The target is bacterial translation initiation factor IF-3: MFTTHNNLRQQRQRRRRPPQAPVNKYVKAQTLTVIDDNGEKLGVYSKDDALKIAEEKGLDLLQITFEKEPCVAKILDYGKHKFDQKKKQSAAKKHQKKIEQKEIKMRPNIDTGDINTKLNKIVGFIEKNANVKISVTFRGRELGNTSFGKTLLDSIIKETEDIASVLVEPKFENRTYSALLAPKKVK

The starting binder is a 66-residue minibinder: HSDGSHSSSFRFFRERLSLRVLIILAKERLAQAIENGGSDGEIERLERKIESYAEQLERIEEEENQ

Structure prediction before any mutation:
């Protein structure tokens, strides 16, 4: 059991397992837009500087977006984050049956007019205190180039962070890259 | 008291978000067009589109501050 936590070679050999969220030394991006534990944007930092900031606060650094640098990262207590993430996932499944959760589906090569419509719907649902699942579904030849669809979802997460928080982090399953956003409280 | 000054504040937020997402996506499409040997016309169109979005974003920020 203990060897799996410290054995990176075994982790590479077990590619079927989904990777852990990049936390601290596992953060992949070299430049990060850092959001502190109060939700305030600190600015753009190198990985090493962002790690130092998190260490000085006695907290962890979690990378939220992945495709384009500077990636969004958040300073938080990762143990608490994992616990809260599990609670939100359980509640989100139940709320998905309860109509307060909306889903917006997009294709990776969505055109300008259609994306404006989808973005307006996303913001509108967040305004009405609905959770919003954003799904980018890849079909056929689109599976050969997932970076555009991942950039699409990651950019939406980045640009809505003032009004929404990530309830379920982005994940790629069943040809779909999806995340769940929840409204933030107005301050 | 112009029509939509209060609804315009929220409209400005949506337009800024849309433009910022569109800029990111246009930059991704531009990078792919360059890598895949896309036509000069396609590359120029994407570059002009990015500039147009950036100009629109600046105008929205100016209008919101008035």
């Amino acid at each position: 059991m203990f060897t799996t936590h410290n054995n990176l070679r075994q982790q590479r050999q077990r590619r079927r397992r989904p990777p852990q969220a990049p936390v601290n030394k596992y953060v992949k991006a070299q430049t990060l837009t850092v959001i502190d534990d109060n939700g305030e944007k600190l600015g753009v930092y190198s990985k090493d500087d962002a790690l130092k900031i998190a260490e000085e606060k006695g907290l962890d650094l979690l990378q939220i977006t992945f495709e384009k640098e500077p990636c969004v990262a958040k300073i938080l207590d990762y143990g608490k984050h994992k616990f809260d993430q599990k609670k939100k996932q359980s509640a989100a499944k139940k709320h998905q049956k309860k109509i307060e959760q909306k889903e917006i589906k997009m294709r990776p090569n969505i055109d300008t007019g259609d994306i404006n419509t989808k973005l307006n719907k996303i913001v509108g649902f967040i305004e009405k205190n609905a959770n919003v699942k954003i799904s980018v579904t890849f079909r056929g030849r689109e599976l050969g180039n997932t970076s555009f669809g991942k950039t699409l979802l990651d950019s939406i997460i980045k640009e809505t962070e003032d009004i929404a928080s990530v309830l379920v982090e982005p994940k790629f399953e069943n040809r779909t890259y999806s995340a769940l956003l929840a409204p933030k409280k107005v301050k | 008291h112009s029509d939509g000054s209060h609804s315009s504040s929220f409209r400005f937020f949506r337009e800024r978000l849309s433009l910022r997402v569109l800029i990111i996506l246009a930059k991704e499409r531009l990078a792919q067009a360059i890598e895949n040997g896309g036509s000069d016309g396609e590359i120029e169109r994407l570059e002009r589109k990015i500039e147009s979005y950036a100009e629109q974003l600046e105008r929205i920020e100016e209008e919101e501050n008035q």

The site is a mostly helical face of the target. Ile115, Leu119, Val123, Phe148, Leu152 and Ile156 offer hydrophobic surface, alongside polar Thr112, Asn116 and Ser147 and acidic Glu127 and Glu159. The binder lays its first helix across this face.

All structures and outcomes here are computed, and none has been checked by experiment. Each mutant is compared with the parent sequence, the best design so far. Mutated positions belong to the binder, and the residues they touch belong to the target.

## Positions 6 and 22

Binder His6 has no steady contact, while Leu22 rests on target Thr112 and Ile115. Do histidine 6 to tyrosine and leucine 22 to lysine make a better or a worse predicted binder?

Neither; it stays comparable, and the parent sequence is kept. Tyr6 finds no steady partner. Lys22 keeps Thr112, leaves Ile115 and hydrogen-bonds to Asn116, as does binder Ser18. The polar gains may offset the lost packing.

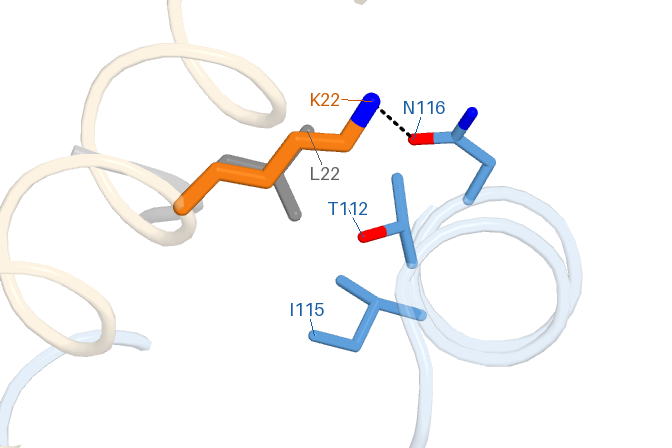
Leucine 22 to lysine beside Thr112, Ile115 and Asn116, with the old side chain gray, the new one orange and target residues blue. Only one of the repeated predictions is pictured each time, with dashes for its possible hydrogen bonds; a bond that most other predictions lack is treated as absent in the text.

## Positions 22 and 28

Leu22 covers Thr112 and Ile115. Glu28 forms a salt bridge with Lys68, hydrogen-bonds to Ser147 and lies against Phe148. What consequence do leucine 22 to serine and glutamate 28 to aspartate have for predicted binding?

It becomes weaker. Ser22 only grazes its neighbours, and Asp28 exchanges its former partners for Thr151. Both side chains are probably too short, even though binder Ser18 gains a hydrogen bond to Asn116.

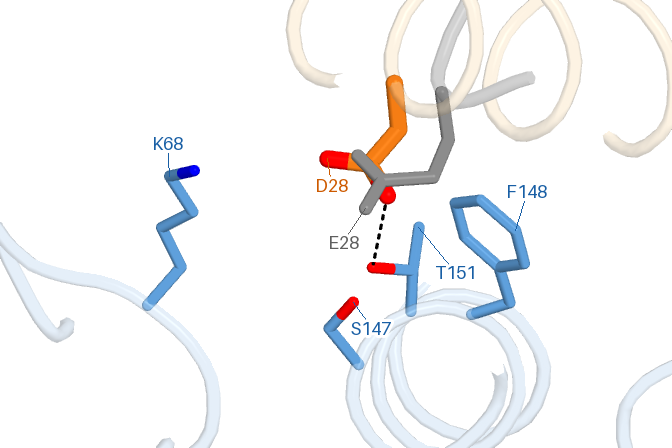
Glutamate 28 to aspartate, with target Lys68, Ser147, Phe148 and Thr151.

## Positions 10 and 21

Phe10 lies on Val123 and Glu127, and Val21 on Leu119 and Glu159. In which direction do phenylalanine 10 to aspartate and valine 21 to threonine push predicted binding?

Sharply downward, with no reliable placement of the binder. Aspartate would bring negative charge near Glu127, and threonine a hydroxyl against Leu119. Either could be responsible.

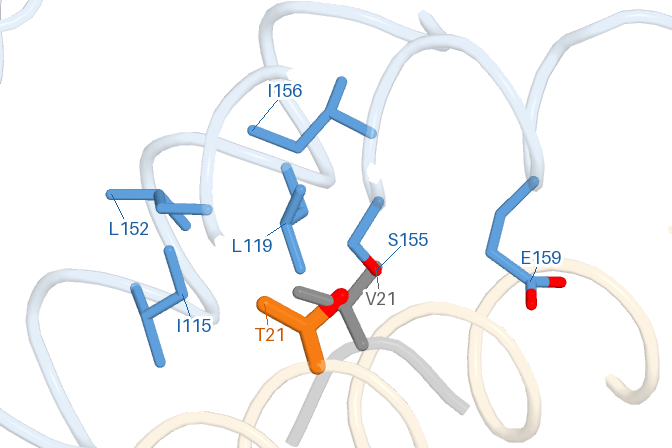
Valine 21 to threonine, with target Leu119, Glu159 and nearby residues.

## Positions 10 and 29

Phe10 touches Val123 and Glu127. Arg29 leans on Phe148 and hydrogen-bonds to the Ile110 backbone. Is the binder predicted to be better or worse with phenylalanine 10 to tyrosine and arginine 29 to leucine?

About the same, so the parent sequence stays. Tyr10 retains only Glu127, and Leu29 only Phe148. The backbone hydrogen bond appears dispensable.

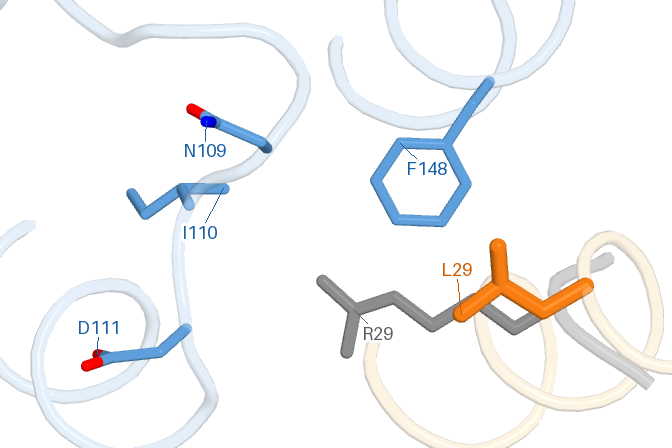
Arginine 29 to leucine, with target Asn109, Ile110, Asp111 and Phe148.

## Positions 18 and 53

Ser18 brushes Asn116 and Leu119, while Tyr53, on the binder's second helix, just reaches Thr112. What do serine 18 to arginine and tyrosine 53 to leucine do to predicted binding?

It is essentially unchanged, and neither mutation is kept. Arg18 settles against Asn116, and Leu53 has no lasting contact. Both positions seem to contribute little.

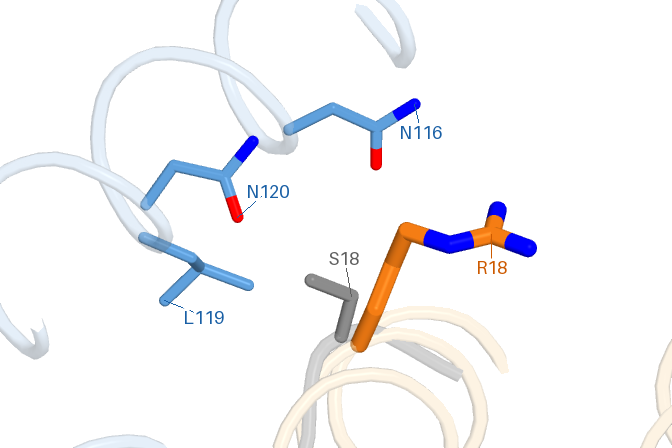
Serine 18 to arginine, with target Asn116, Leu119 and Asn120.

## Positions 10 and 21 again

Phe10 meets Val123 and Glu127, and Val21 meets Leu119 and Glu159. Which way do phenylalanine 10 to methionine and valine 21 to isoleucine move predicted binding?

Upward, and this mutant becomes the parent sequence. Met10 touches only Glu127, while Ile21 keeps valine's partners and adds Ser155 and Ile156. Isoleucine's extra carbon plausibly fills space between the target's helices, though the two mutations are not tested apart.

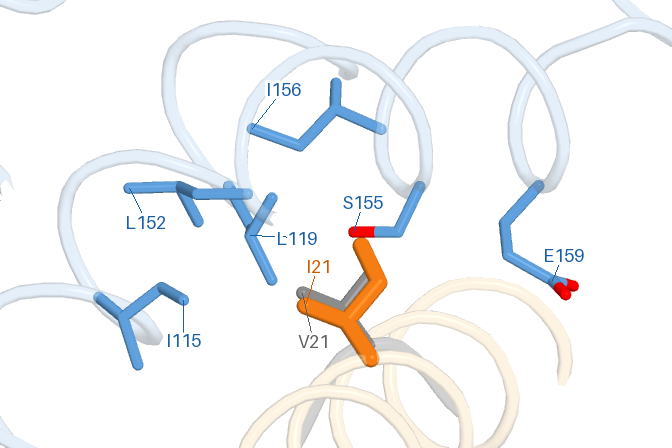
Valine 21 to isoleucine, with target Leu119, Ser155, Ile156, Glu159 and their neighbours.

## Positions 14 and 25

Arg14 lies along Val123 and forms a salt bridge with Glu127. Leu25 nestles against Phe148, Thr151 and Leu152. Do arginine 14 to phenylalanine and leucine 25 to histidine give a better or a worse predicted binder?

A much worse one, whose position on the target is uncertain. Phenylalanine cannot pair with Glu127, and histidine's polar ring probably suits the hydrophobic patch poorly.

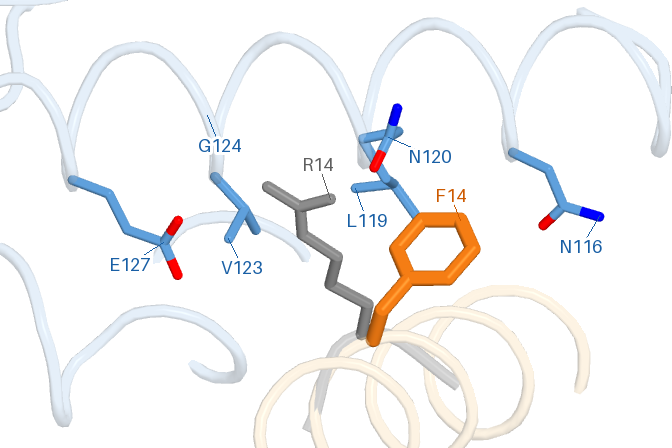
Arginine 14 to phenylalanine, with target Val123, Glu127 and nearby residues.

## Positions 21 and 25

Ile21 contacts Leu119, Ser155, Ile156 and Glu159, and Leu25 contacts Phe148, Thr151 and Leu152. What follows for predicted binding from isoleucine 21 to threonine and leucine 25 to valine?

It becomes much weaker. Thr21 holds only Leu119. Val25 touches Ile115 and Phe148 but loses Thr151 and Leu152. The smaller side chains likely leave the middle of the interface underfilled.

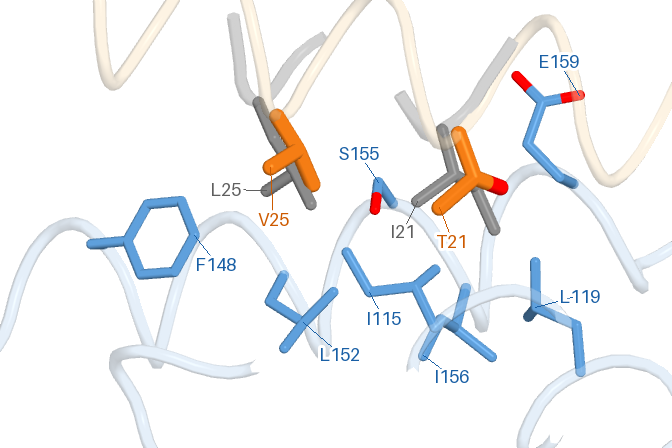
Isoleucine 21 to threonine and leucine 25 to valine, with target residues including Leu119, Phe148, Leu152 and Ile156.

## Positions 21, 25 and 28

Ile21 sits by Leu119 and Ile156, Leu25 by Phe148 and Leu152, and Glu28 by Phe148 and its hydrogen-bond partner Ser147. Where do isoleucine 21 to phenylalanine, leucine 25 to tyrosine and glutamate 28 to lysine send predicted binding?

Far downward, and no dependable complex emerges. The aromatic rings may overcrowd the centre, and lysine cannot accept a hydrogen bond from Ser147 as glutamate can.

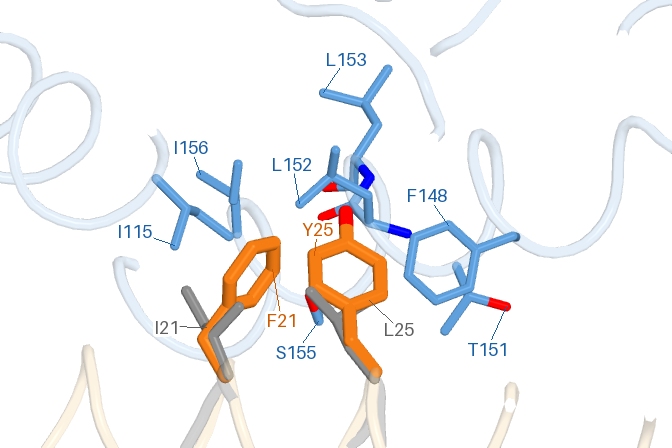
Isoleucine 21 to phenylalanine and leucine 25 to tyrosine, laid onto the parent sequence's pose near target Phe148, Leu152 and Ile156.

## Positions 21, 25 and 29

Ile21 again starts against Leu119 and Ile156, with Leu25 on Leu152 and sharing Phe148 with Arg29. Would isoleucine 21 to phenylalanine, leucine 25 to isoleucine and arginine 29 to valine improve or worsen the predicted binder?

They worsen it greatly, leaving its placement unresolved. All the new residues are hydrophobic, which suggests that shape matters too: phenylalanine is bulky, and isoleucine and valine branch close to the backbone.

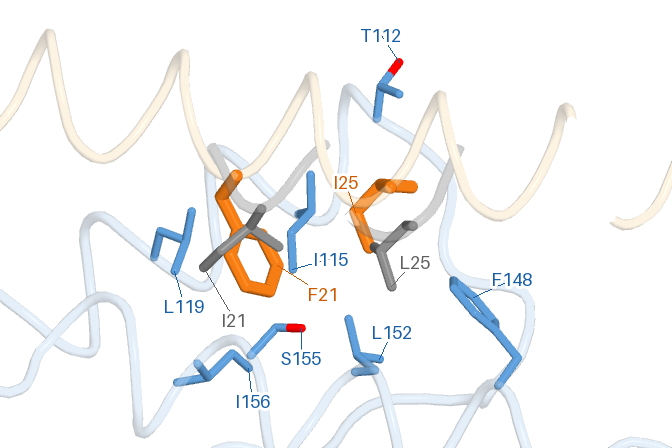
Isoleucine 21 to phenylalanine and leucine 25 to isoleucine, with target Leu119, Phe148, Leu152 and surrounding residues.

## Positions 17 and 22

Leu17 rests on Glu159 and Thr160, and Leu22 on Thr112 and Ile115. How do leucine 17 to phenylalanine and leucine 22 to proline affect predicted binding?

It weakens. Phe17 adds Leu119, Val123 and Ile156, binder Phe13 gains Glu159, and binder Tyr53 gains Thr112. Pro22, however, only skims Asn116. Proline lacks the backbone hydrogen needed within a helix, so distortion may outweigh the added packing.

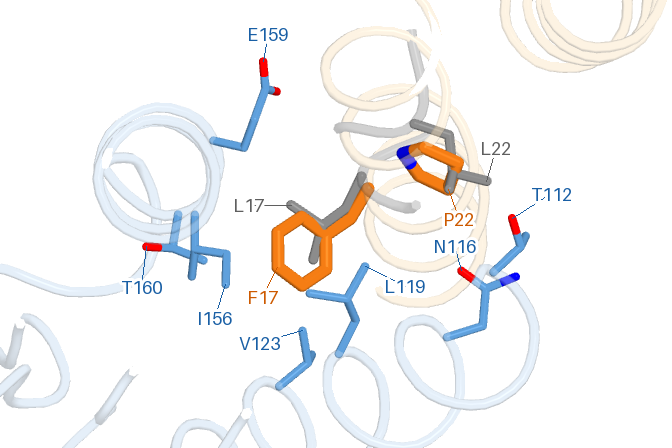
Leucine 17 to phenylalanine and leucine 22 to proline, with target residues including Thr112, Asn116, Val123 and Thr160.

## Positions 14 and 25 again

Arg14 engages Val123 and Glu127, while Leu25 engages Phe148, Thr151 and Leu152. In which direction do arginine 14 to glycine and leucine 25 to isoleucine shift predicted binding?

Steeply downward. Gly14 scarcely meets Asn116 and Asn120, and Ile25 only grazes Ile115 and Leu152, although binder Met10 picks up Val123. Losing the salt bridge and the close fit at 25 probably both hurt, and glycine may also loosen the helix.

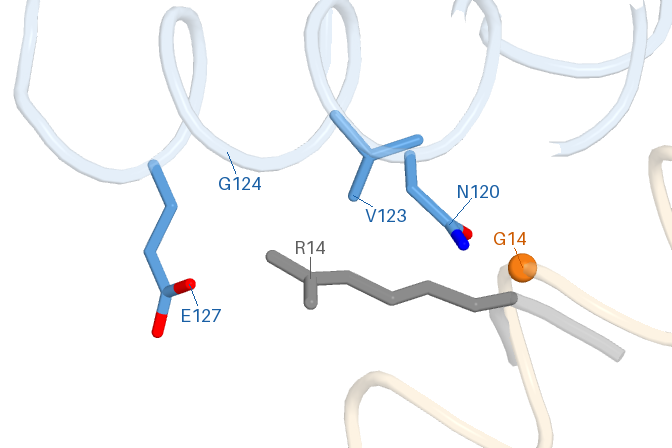
Arginine 14 to glycine, with target Asn120, Val123, Gly124 and Glu127.

## Positions 20 and 22

Arg20 lies against Glu159 in a salt bridge, and Leu22 covers Thr112 and Ile115. Do arginine 20 to lysine and leucine 22 to lysine yield a better or a worse predicted binder?

A better one, which becomes the parent sequence. Lys20 preserves the salt bridge. Lys22 rests on Ile115 and hydrogen-bonds to Asn116, its carbon chain and amino group suiting this mixed surface. Yet Lys22 brought no gain in the first mutant, so the benefit may depend on Lys20 or the changed background; the contacts do not settle it.

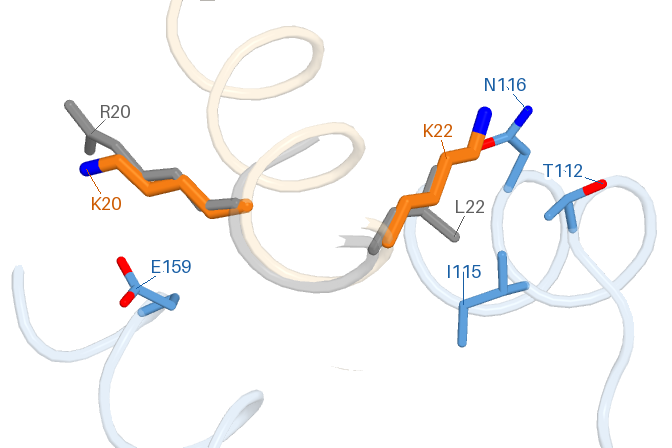
Leucine 22 to lysine and arginine 20 to lysine, with target Thr112, Ile115, Asn116 and Glu159.

## Positions 14 and 24

Arg14 touches Val123 and pairs with Glu127, and Ile24 sits on Ser155. What consequence do arginine 14 to tryptophan and isoleucine 24 to lysine have for predicted binding?

It becomes far weaker, with no trustworthy binding arrangement. Tryptophan replaces a flexible, charged partner for Glu127 with a rigid, neutral ring system. That is a plausible cause, but Lys24 may contribute.

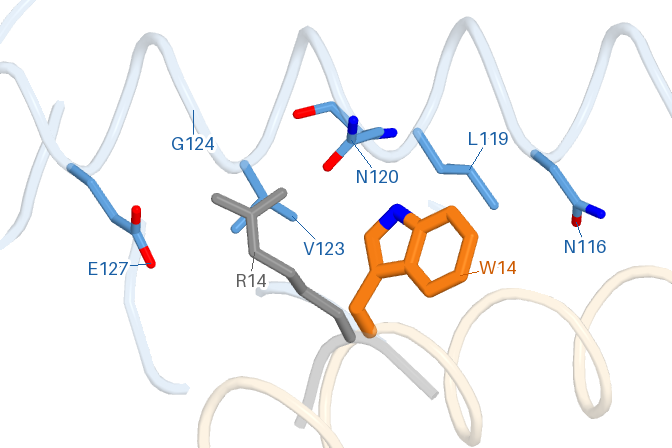
Arginine 14 to tryptophan, with target Val123, Glu127 and their neighbours.

## Positions 18 and 35

Ser18 now hydrogen-bonds to Asn116, while Glu35 has no steady partner. Which way do serine 18 to alanine and glutamate 35 to arginine push predicted binding?

It stays roughly put, and the parent sequence is retained. Ala18 lightly touches Asn116 and Leu119, and Arg35 makes no lasting contact. The serine's hydrogen bond appears to be worth little.

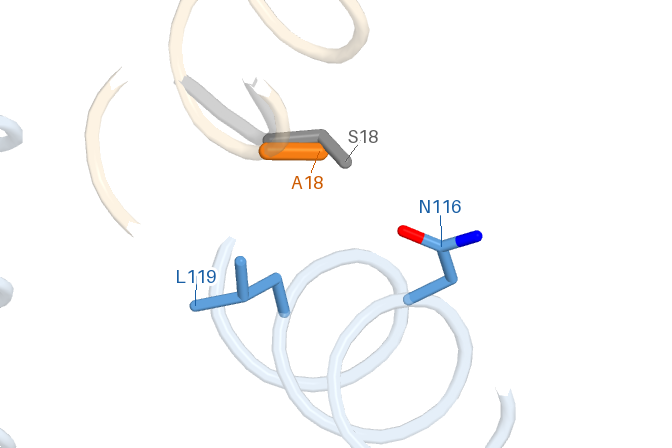
Serine 18 to alanine, with target Asn116 and Leu119.

## Positions 14 and 22

Arg14 holds Val123 and Glu127, while Lys22 touches Ile115 and hydrogen-bonds to Asn116. Is the predicted binder better or worse after arginine 14 to asparagine and lysine 22 to phenylalanine?

Worse. Asn14 hardly reaches Asn120 and Val123, and Phe22 lies on Thr112 and Ile115. Elsewhere, binder Phe13 gains Val123 and Leu25 gains Thr151, but Ile21 loses a contact with Ile115 and Arg29 its bond to the Ile110 backbone. The new packing apparently cannot replace the lost polar interactions.

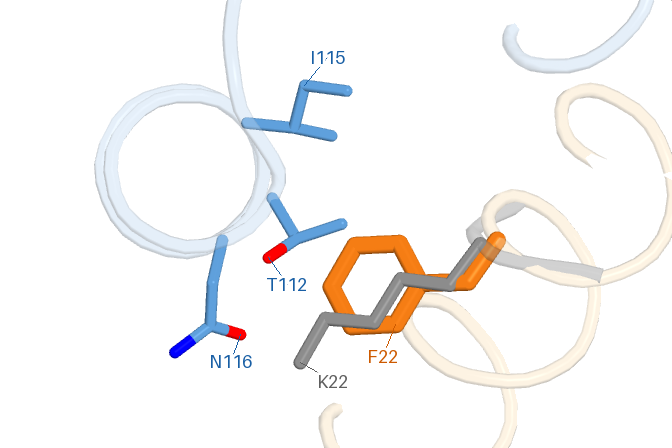
Lysine 22 to phenylalanine, with target Thr112, Ile115 and Asn116.

## Positions 6, 17 and 24

His6 has no steady contact, Leu17 lies on Leu119, Glu159 and Thr160, and Ile24 meets Ser155. What do histidine 6 to tyrosine, leucine 17 to alanine and isoleucine 24 to threonine do to predicted binding?

It becomes stronger, and all three mutations are kept. Tyr6 just brushes Glu127, Ala17 grazes Leu119 and Glu159, and Thr24 stays on Ser155. Binder Leu25 gains Thr151 and Gln32 hydrogen-bonds to Asn145, while Lys20 loses its salt bridge and Ile21 and Lys22 leave Ile115. Smaller side chains may let the helix settle differently, but the contacts do not clearly explain the gain.

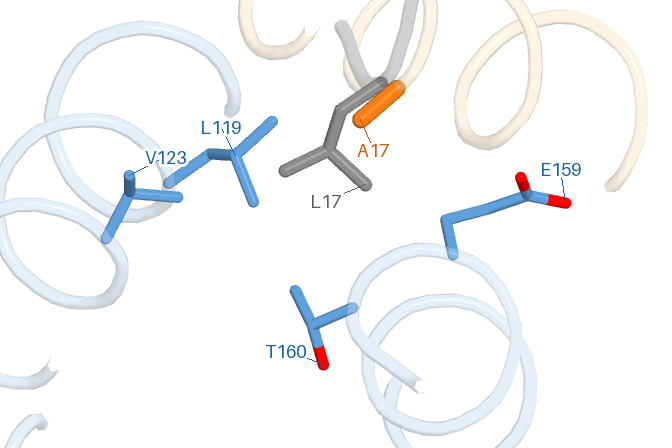
Leucine 17 to alanine, with target Leu119, Val123, Glu159 and Thr160.

## What this target wants

That last mutant is the best overall, with a confidently modelled interface and a large predicted improvement over the start. It carries Tyr6, Met10, Ala17, Lys20, Ile21, Lys22 and Thr24: HSDGSYSSSMRFFRERASLKIKITLAKERLAQAIENGGSDGEIERLERKIESYAEQLERIEEEENQ

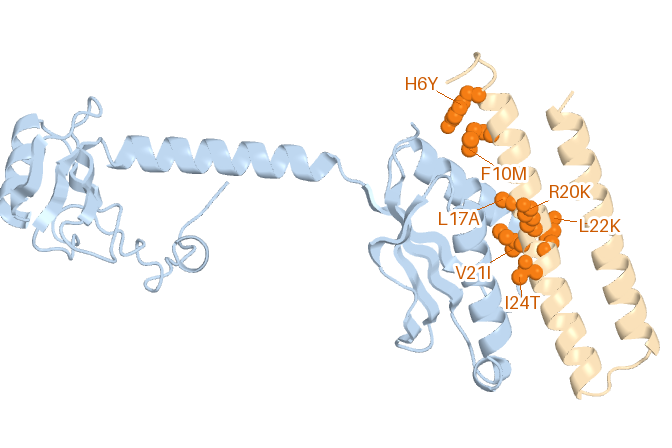
The final complex, with the target pale blue, the binder pale orange and side chains that differ from the start shown as orange spheres.

The predictions favor a helix anchored by medium-sized aliphatic residues: isoleucine at 21 against target Leu119 and Ile156, and leucine at 25 against Thr151 and Leu152. They also favor arginine at 14, paired with Glu127. Every mutant replacing Arg14 or Leu25 fares worse, though always with other mutations present.

Around these anchors, the favored design has Glu28 and Gln32 hydrogen-bonding near Ser147, Lys22 reaching Asn116, Met10 on Glu127 and Phe13 on Ile163. Position 18 appears tolerant, 29 accepts leucine, and 17 and 24 can be small.

As far as these combined mutations show, the predictions argue against threonine or phenylalanine at 21, and against aromatic or beta-branched residues at 25. They also discourage aspartate at 10 near Glu127, shortening or reversing the charge of Glu28, and proline within the binding helix.